# Nanobody design against a DUF6894 family protein

The target was a DUF6894 family protein from uncultured Sphingomonas sp.

Target sequence: MARFYFHLLERGPTFEDHDGIELIDLDAARQQAICSASAVIGAELESGELCVGCRVDITNIAGKTFATVPIKETVKIDAGLRD

Starting nanobody, numbered sequentially along the chain: QVKLQESGGGLVQPGESLTLSCAVSVRPSSRYHAGWYRQAPGKQREMVASIDVFFMPHYLDSVKGRFTVSRDNTKNTVKLQMNSLKPEDTAIYYCNALVREEYTLNDYWGQGTQVTVSS

Predicted structure:
Amino acid sequence: MARFYFHLLERGPTFEDHDGIELIDLDAARQQAICSASAVIGAELESGELCVGCRVDITNIAGKTFATVPIKETVKIDAGLRD
Amino acid sequence: QVKLQESGGGLVQPGESLTLSCAVSVRPSSRYHAGWYRQAPGKQREMVASIDVFFMPHYLDSVKGRFTVSRDNTKNTVKLQMNSLKPEDTAIYYCNALVREEYTLNDYWGQGTQVTVSS
Repeated sequence: MARFYFHLLERGPTFEDHDGIELIDLDAARQQAICSASAVIGAELESGELCVGCRVDITNIAGKTFATVPIKETVKIDAGLRD
Repeated sequence: QVKLQESGGGLVQPGESLTLSCAVSVRPSSRYHAGWYRQAPGKQREMVASIDVFFMPHYLDSVKGRFTVSRDNTKNTVKLQMNSLKPEDTAIYYCNALVREEYTLNDYWGQGTQVTVSS
């Protein structure tokens, strides 16, 4: 068990997580970051916007980054009609 | 500008429930952390519940299991469901939001709503 912190990074100031979540390991933290990214995407799509350059960073309390999850990697964008 | 307006406070008996609501006057695409704080007479303000940009909730230990915070991003409304209320929950409850504006994160506070649980 460890406490992992999930930050939303984009252009401009970062939304820092000061609370964290107790999770069994980094694999669980990566799954949580994917869920967090999906929640952001869902909210953005309600407004007709999407931040493809945004990411979720996973850190410890000291701010050491263990992993990053780019939001664009949590969805598959199908062009549909090609040429 | 950003304005926060609380509603739903009142007087209740112990064990009853209340739902507080906070209207956050931002554009639908705005990102923010939101929270509920309370202050009883003669006590310091304390965080009760928060919900972040990922819609993850956090709670003061003494309210875990009784209070639920939720957020409707399409209506920009933050709610606090308070169940099994106790006299010790009596306080003015304030909505707070940390809102991302182009180059800054800015804090906003509501005027508060009174919750009274009779003893």

All structures and effects on binding were computed rather than measured, with each outcome reflecting how a structure prediction model rated the interface.

## 1. R31K

With R31K in CDR1, predicted affinity was higher, and the variant became the template. The arginine had formed salt bridges with target E10 and E44 and rested against E10 and F15. Lysine kept all of this and also packed against target L8 and E44. Both side chains are positive, so any advantage may have come from the slimmer lysine fitting more easily between the acids.

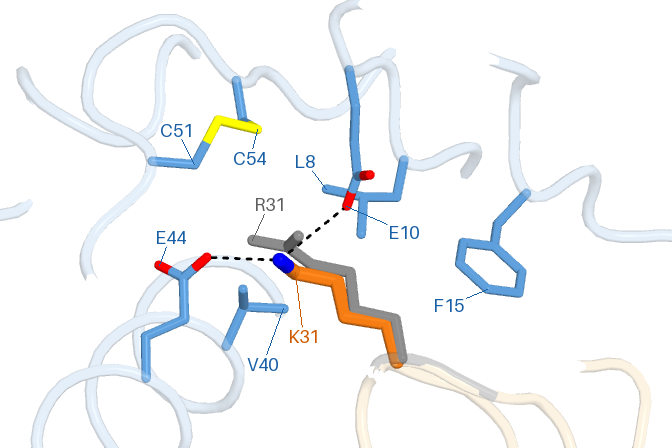
R31K near target L8, E10, F15 and E44, with the old side chain in gray, the new one in orange and target residues in blue. Throughout, dashed lines are the polar contacts of just the one model drawn; the text counts only contacts that most of the models share.

## 2. R100N

R100N in CDR3 made computed binding go down and was not kept. Asparagine still lay against target P13 and F15, but offered target E10 a hydrogen bond where arginine had made a salt bridge. A neutral amide was probably a poorer partner for that carboxylate.

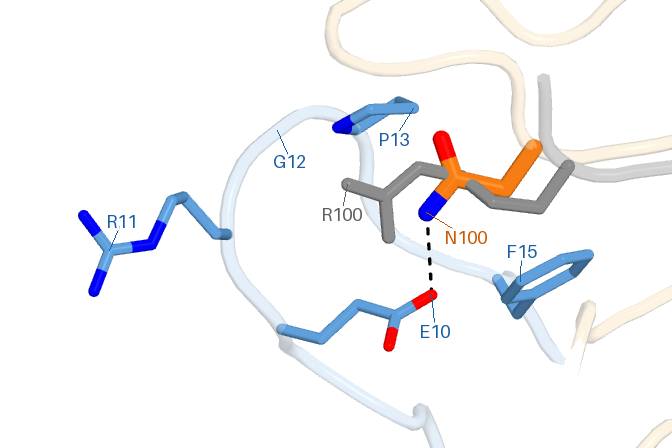
R100N with target E10, P13 and F15.

## 3. F54W+H58N

The CDR2 pair F54W+H58N was far inferior by the score and was dropped. Binder F54 had nestled in a largely hydrophobic pocket of target F6, H7, L8, S36, V40 and V56. Tryptophan lost H7 but hydrogen-bonded to the F6 backbone, while N58 only grazed target D19, against which histidine had packed.

Elsewhere, binder F55 gained contact with target V40, binder K31 stopped packing against target E44, and binder D52 came near the similarly charged target D17. The bulkier ring may have shifted the interface, though neither substitution was tested alone.

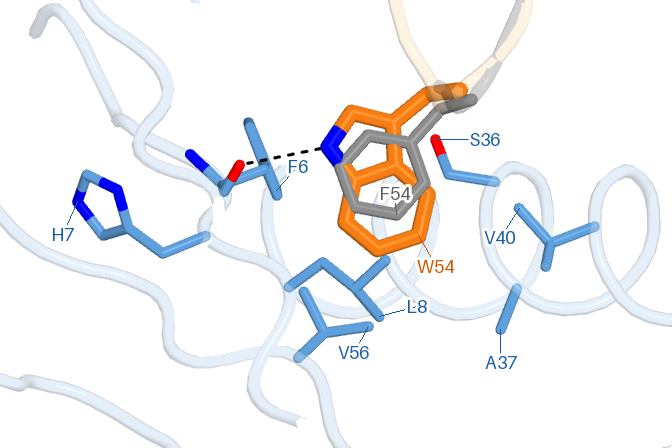
F54W among target F6, H7, L8, S36, V40 and V56.

## 4. R100K

By the model, R100K in CDR3 made the nanobody more likely to bind. Lysine preserved the salt bridge to target E10 and the packing against E10, P13 and F15. It added contact with target G12 and hydrogen bonds to the backbone of R11 and P13. Its compact ammonium group seemed well suited to serving both the acid and the loop's carbonyls. K100 joined K31 in the template.

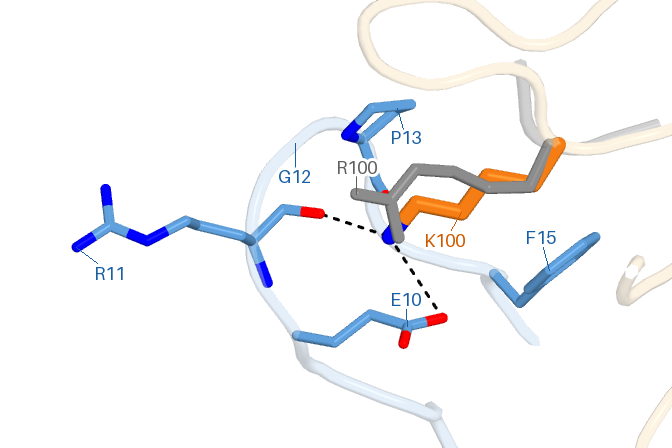
R100K beside target E10, R11, G12, P13 and F15.

## 5. T104I

T104I in CDR3 left predicted affinity about the same, so the template kept threonine. Either side chain only brushed target P13, which suggested that the extra hydrophobic surface had little to bury itself against.

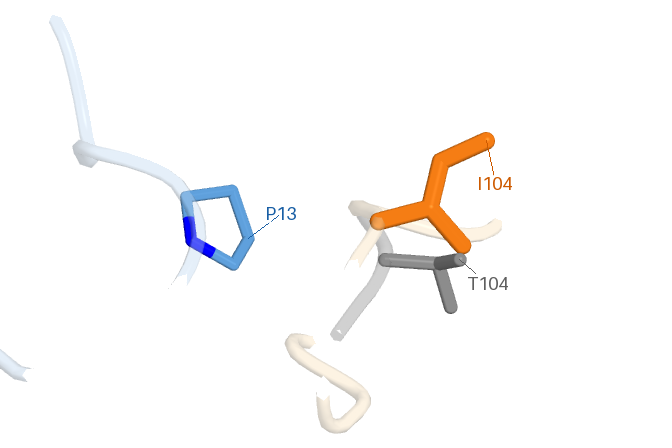
T104I next to target P13.

## 6. V53I+F55H

Computed binding fell sharply with V53I+F55H in CDR2, and the pair was discarded. Isoleucine met target L8 and F15 just as valine had. Binder F55 had leaned on the target helix at A39 and A43, whereas histidine found no lasting contact. Binder S29 also lost its hydrogen bond and packing with target E49. A polar ring may suit the alanine surface poorly, but a cost from the larger I53 could not be excluded.

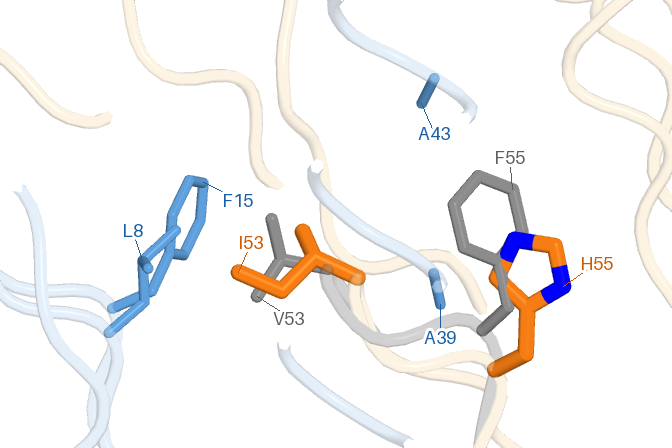
V53I+F55H with target L8, F15, A39 and A43.

## 7. F54R

F54R in CDR2 was much less likely to bind, by the model, and F54 stayed. The variant could not be placed reliably on the target, so its contacts were unknown. Putting a charge into the mostly nonpolar pocket that phenylalanine had filled was a plausible cause.

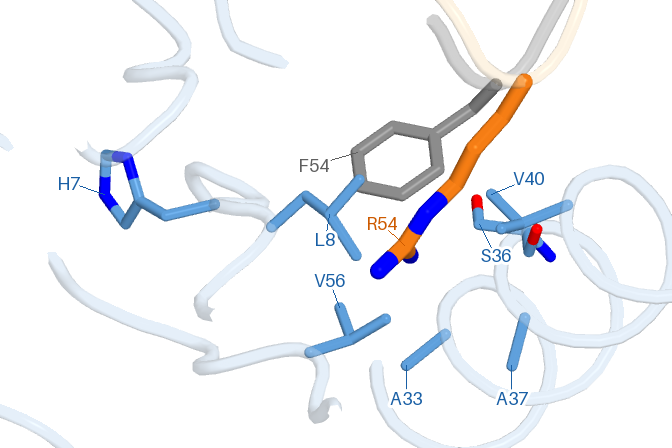
F54R overlaid on the template's pose, with target L8, S36, V40 and V56.

## 8. H33Y

Predicted affinity was much lower with H33Y in CDR1, which was set aside. Histidine had packed against target F15, but tyrosine merely skimmed F15 and D19. Binder F54 lost contact with target H7, although binder E102 gained a salt bridge to target R11. The larger ring may not have fitted beside F15.

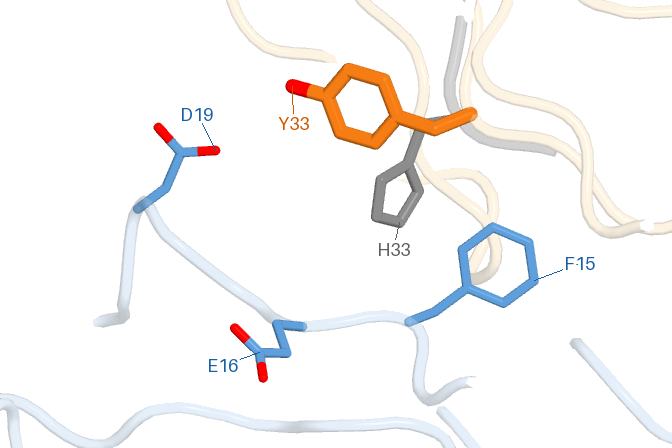
H33Y near target F15, E16 and D19.

## 9. K100E

K100E in CDR3 sent computed binding steeply down, and lysine was retained. Glutamate still touched target P13 and F15, but gave up the salt bridge and backbone hydrogen bonds and brought a negative charge close to target E10. Binder H33 also came away from target F15. Repulsion in place of attraction probably explained much of the loss.

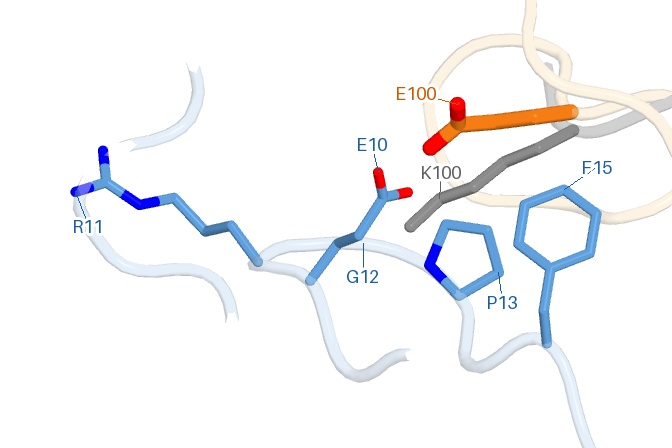
K100E with target E10, R11, P13 and F15.

## 10. M56G

By the score, M56G in CDR2 was far inferior, and it was not adopted. Methionine had made only glancing contact with target I21 and Q32, too little to explain the result, and the variant had no dependable modelled position. Glycine may have loosened the loop that presented binder F54 and F55.

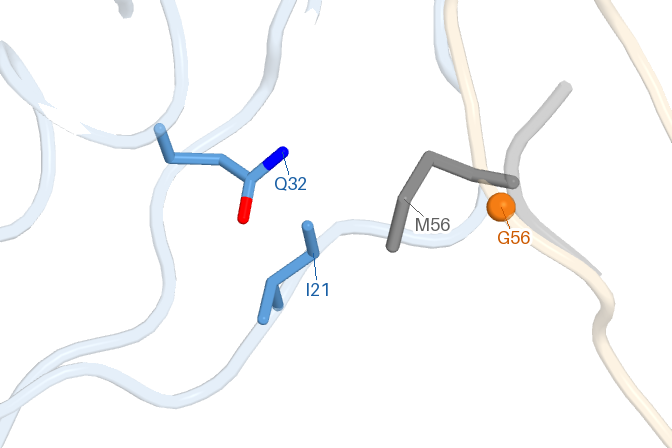
M56G overlaid on the template's pose, with target I21 and Q32.

## 11. S50R

The nanobody was about as likely to bind, by the model, after S50R in CDR2, and the template was unchanged. Serine had scarcely reached target D19, while arginine formed a salt bridge with it. The cost of desolvating and ordering a long charged side chain may have cancelled the benefit.

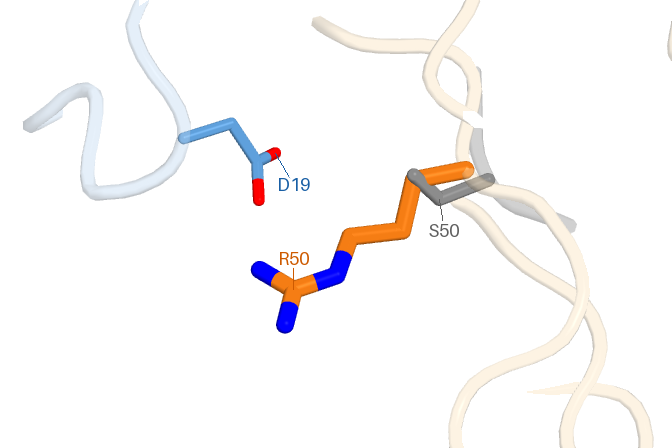
S50R beside target D19.

## 12. F54S

F54S in CDR2 gave much lower predicted affinity and was rejected. No trustworthy arrangement of the complex emerged. Serine is small and polar, so it presumably could not replace the ring's packing against target F6, L8, V40 and V56.

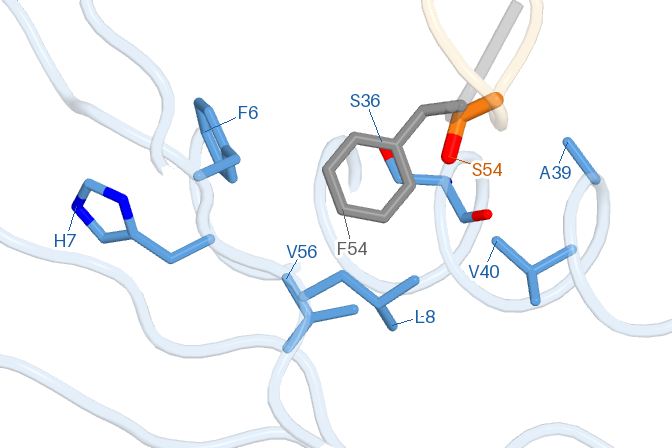
F54S overlaid on the template's pose, with target F6, L8, V40 and V56.

## 13. Y32H

Computed binding went down with Y32H in CDR1, so tyrosine remained. Both rings had only marginal contact with target F15, but binder S29 lost its hydrogen bond to target E49. The effect may have been indirect, with tyrosine helping to hold CDR1 in shape.

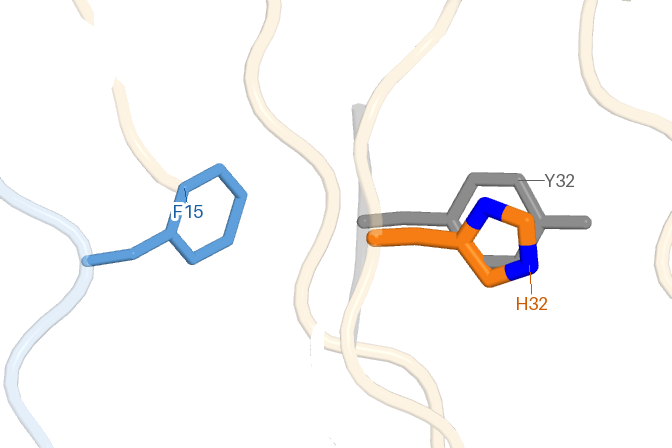
Y32H next to target F15.

## 14. K31R

The CDR1 reversion K31R was inferior by the score, and the template kept lysine. This time both side chains packed against target L8, E10, F15 and E44 and formed the same salt bridges. The step agreed with the earlier preference for lysine, but the contacts did not explain it.

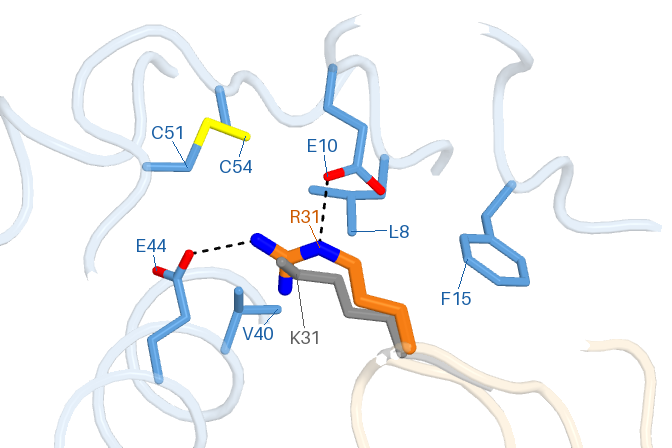
K31R among target L8, E10, F15 and E44.

## 15. H33N+H58R

H33N+H58R, spanning CDR1 and CDR2, made computed binding go up, and both substitutions entered the template. Asparagine packed against target F15 as histidine had. Binder R58 kept the packing with target D19 and added a salt bridge to it and a hydrogen bond to the backbone of target G20, despite lying near the positive target R3. These bonds offered a plausible reason for the gain, but neither substitution's share was isolated.

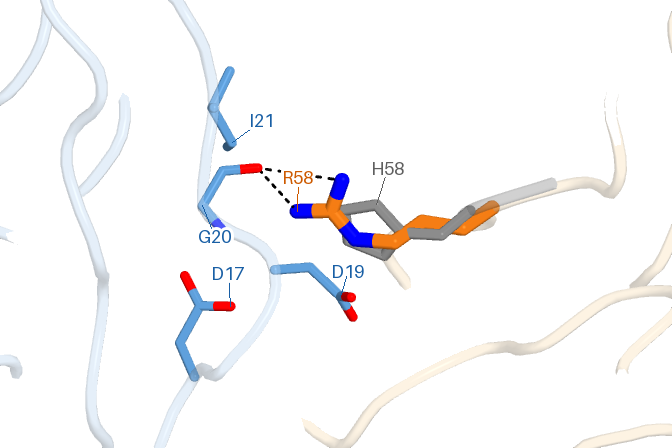
H58R with target D17, D19, G20 and I21.

## 16. M56I

M56I in CDR2 was roughly level by the score and was not carried forward. Isoleucine grazed target I21 and Q32, like methionine, and also S36. Binder F54 lost contact with target H7, while binder R58 was no longer close to target R3. Set beside M56G, this suggested that the position needed some bulk or stiffness more than methionine itself.

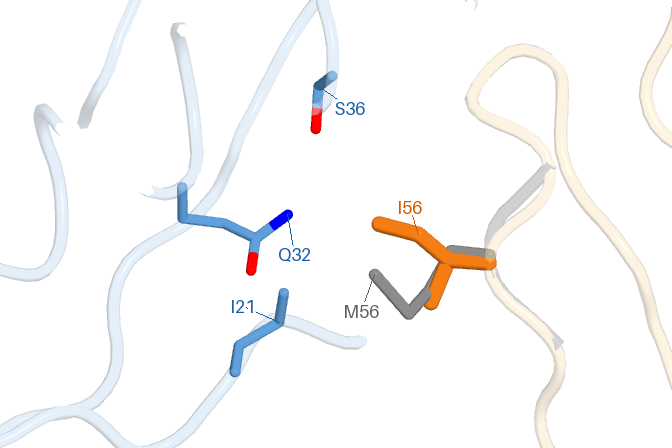
M56I near target I21, Q32 and S36.

## 17. F54Y+K100Y

With F54Y+K100Y in CDR2 and CDR3, the model rated the nanobody far less likely to bind, and the template stood. The variant's placement was too uncertain to read contacts from. Tyrosine would bring a hydroxyl into the pocket that binder F54 had occupied, and at position 100 would remove the charge that had paired with target E10. Either or both could have been responsible.

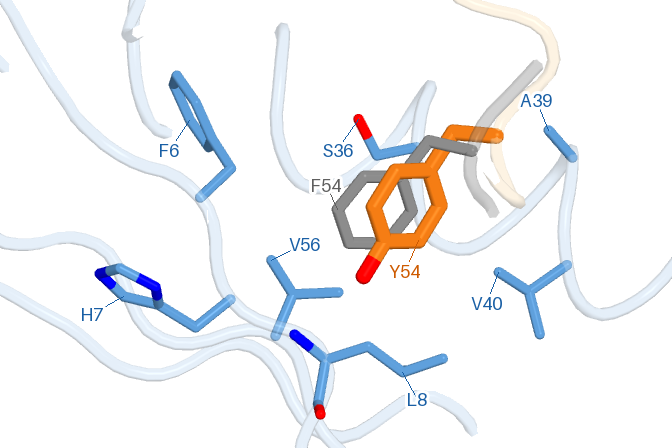
F54Y overlaid on the template's pose, with target F6, L8, S36, V40 and V56.

## 18. Y32L+T104S

Y32L+T104S, in CDR1 and CDR3, lowered predicted affinity greatly and was not kept. Leucine packed against target F15, which tyrosine had hardly reached, and serine brushed target P13 as threonine had. Binder F54 lost contact with target H7, but that had also happened with M56I at no net cost. The contacts left the drop unexplained, although a change in the shape of CDR1 was possible.

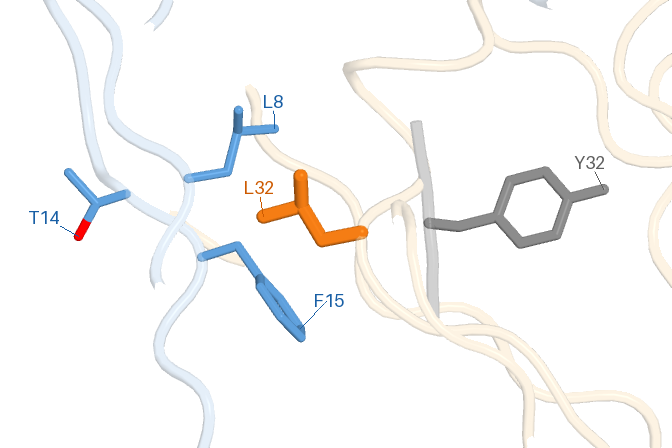
Y32L with target L8, T14 and F15.

## The final design and what the target favored

The best design was the template from step 15, carrying R31K+H33N+H58R+R100K. Its predicted affinity was much higher than that of the starting nanobody, and its interface was modelled with confidence.

Final sequence: QVKLQESGGGLVQPGESLTLSCAVSVRPSSKYNAGWYRQAPGKQREMVASIDVFFMPRYLDSVKGRFTVSRDNTKNTVKLQMNSLKPEDTAIYYCNALVKEEYTLNDYWGQGTQVTVSS

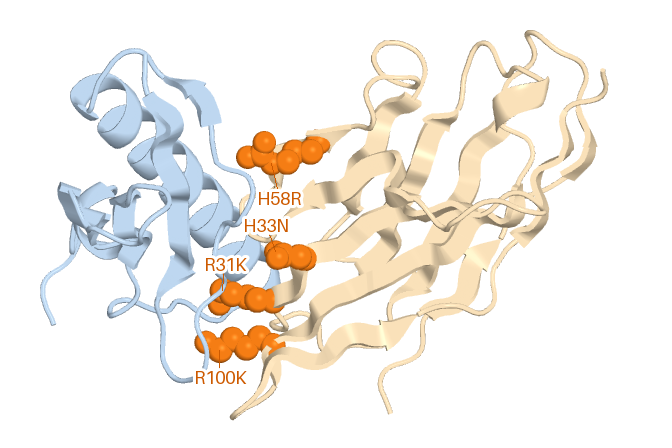
The final complex, with the target in pale blue, the binder in pale orange and side chains that differ from the start as orange spheres.

The predictions favored a hydrophobic core in CDR2, with binder F54 in the pocket around target F6, L8, V40 and V56, binder V53 against target L8 and F15, and binder F55 on target A39 and A43. Binder N33 and L105 also covered target F15.

Around that core, they favored positive side chains facing the target's acids: lysine at binder position 31 for E10 and E44, lysine at 100 for E10 and the adjoining backbone, and arginine at 58 for D19, the last tested only together with N33. Binder S29, T74 and E102 added contacts with target E49, E46 and R11, respectively, but were never varied.

The predictions argued against replacing binder F54 or Y32, and against tyrosine at 33, glycine at 56, and neutral or acidic residues at 100. Histidine at 55 was also suspect, though it was tried only in a pair. An added salt bridge did not guarantee better computed binding, and a residue with little target contact was not always free to change.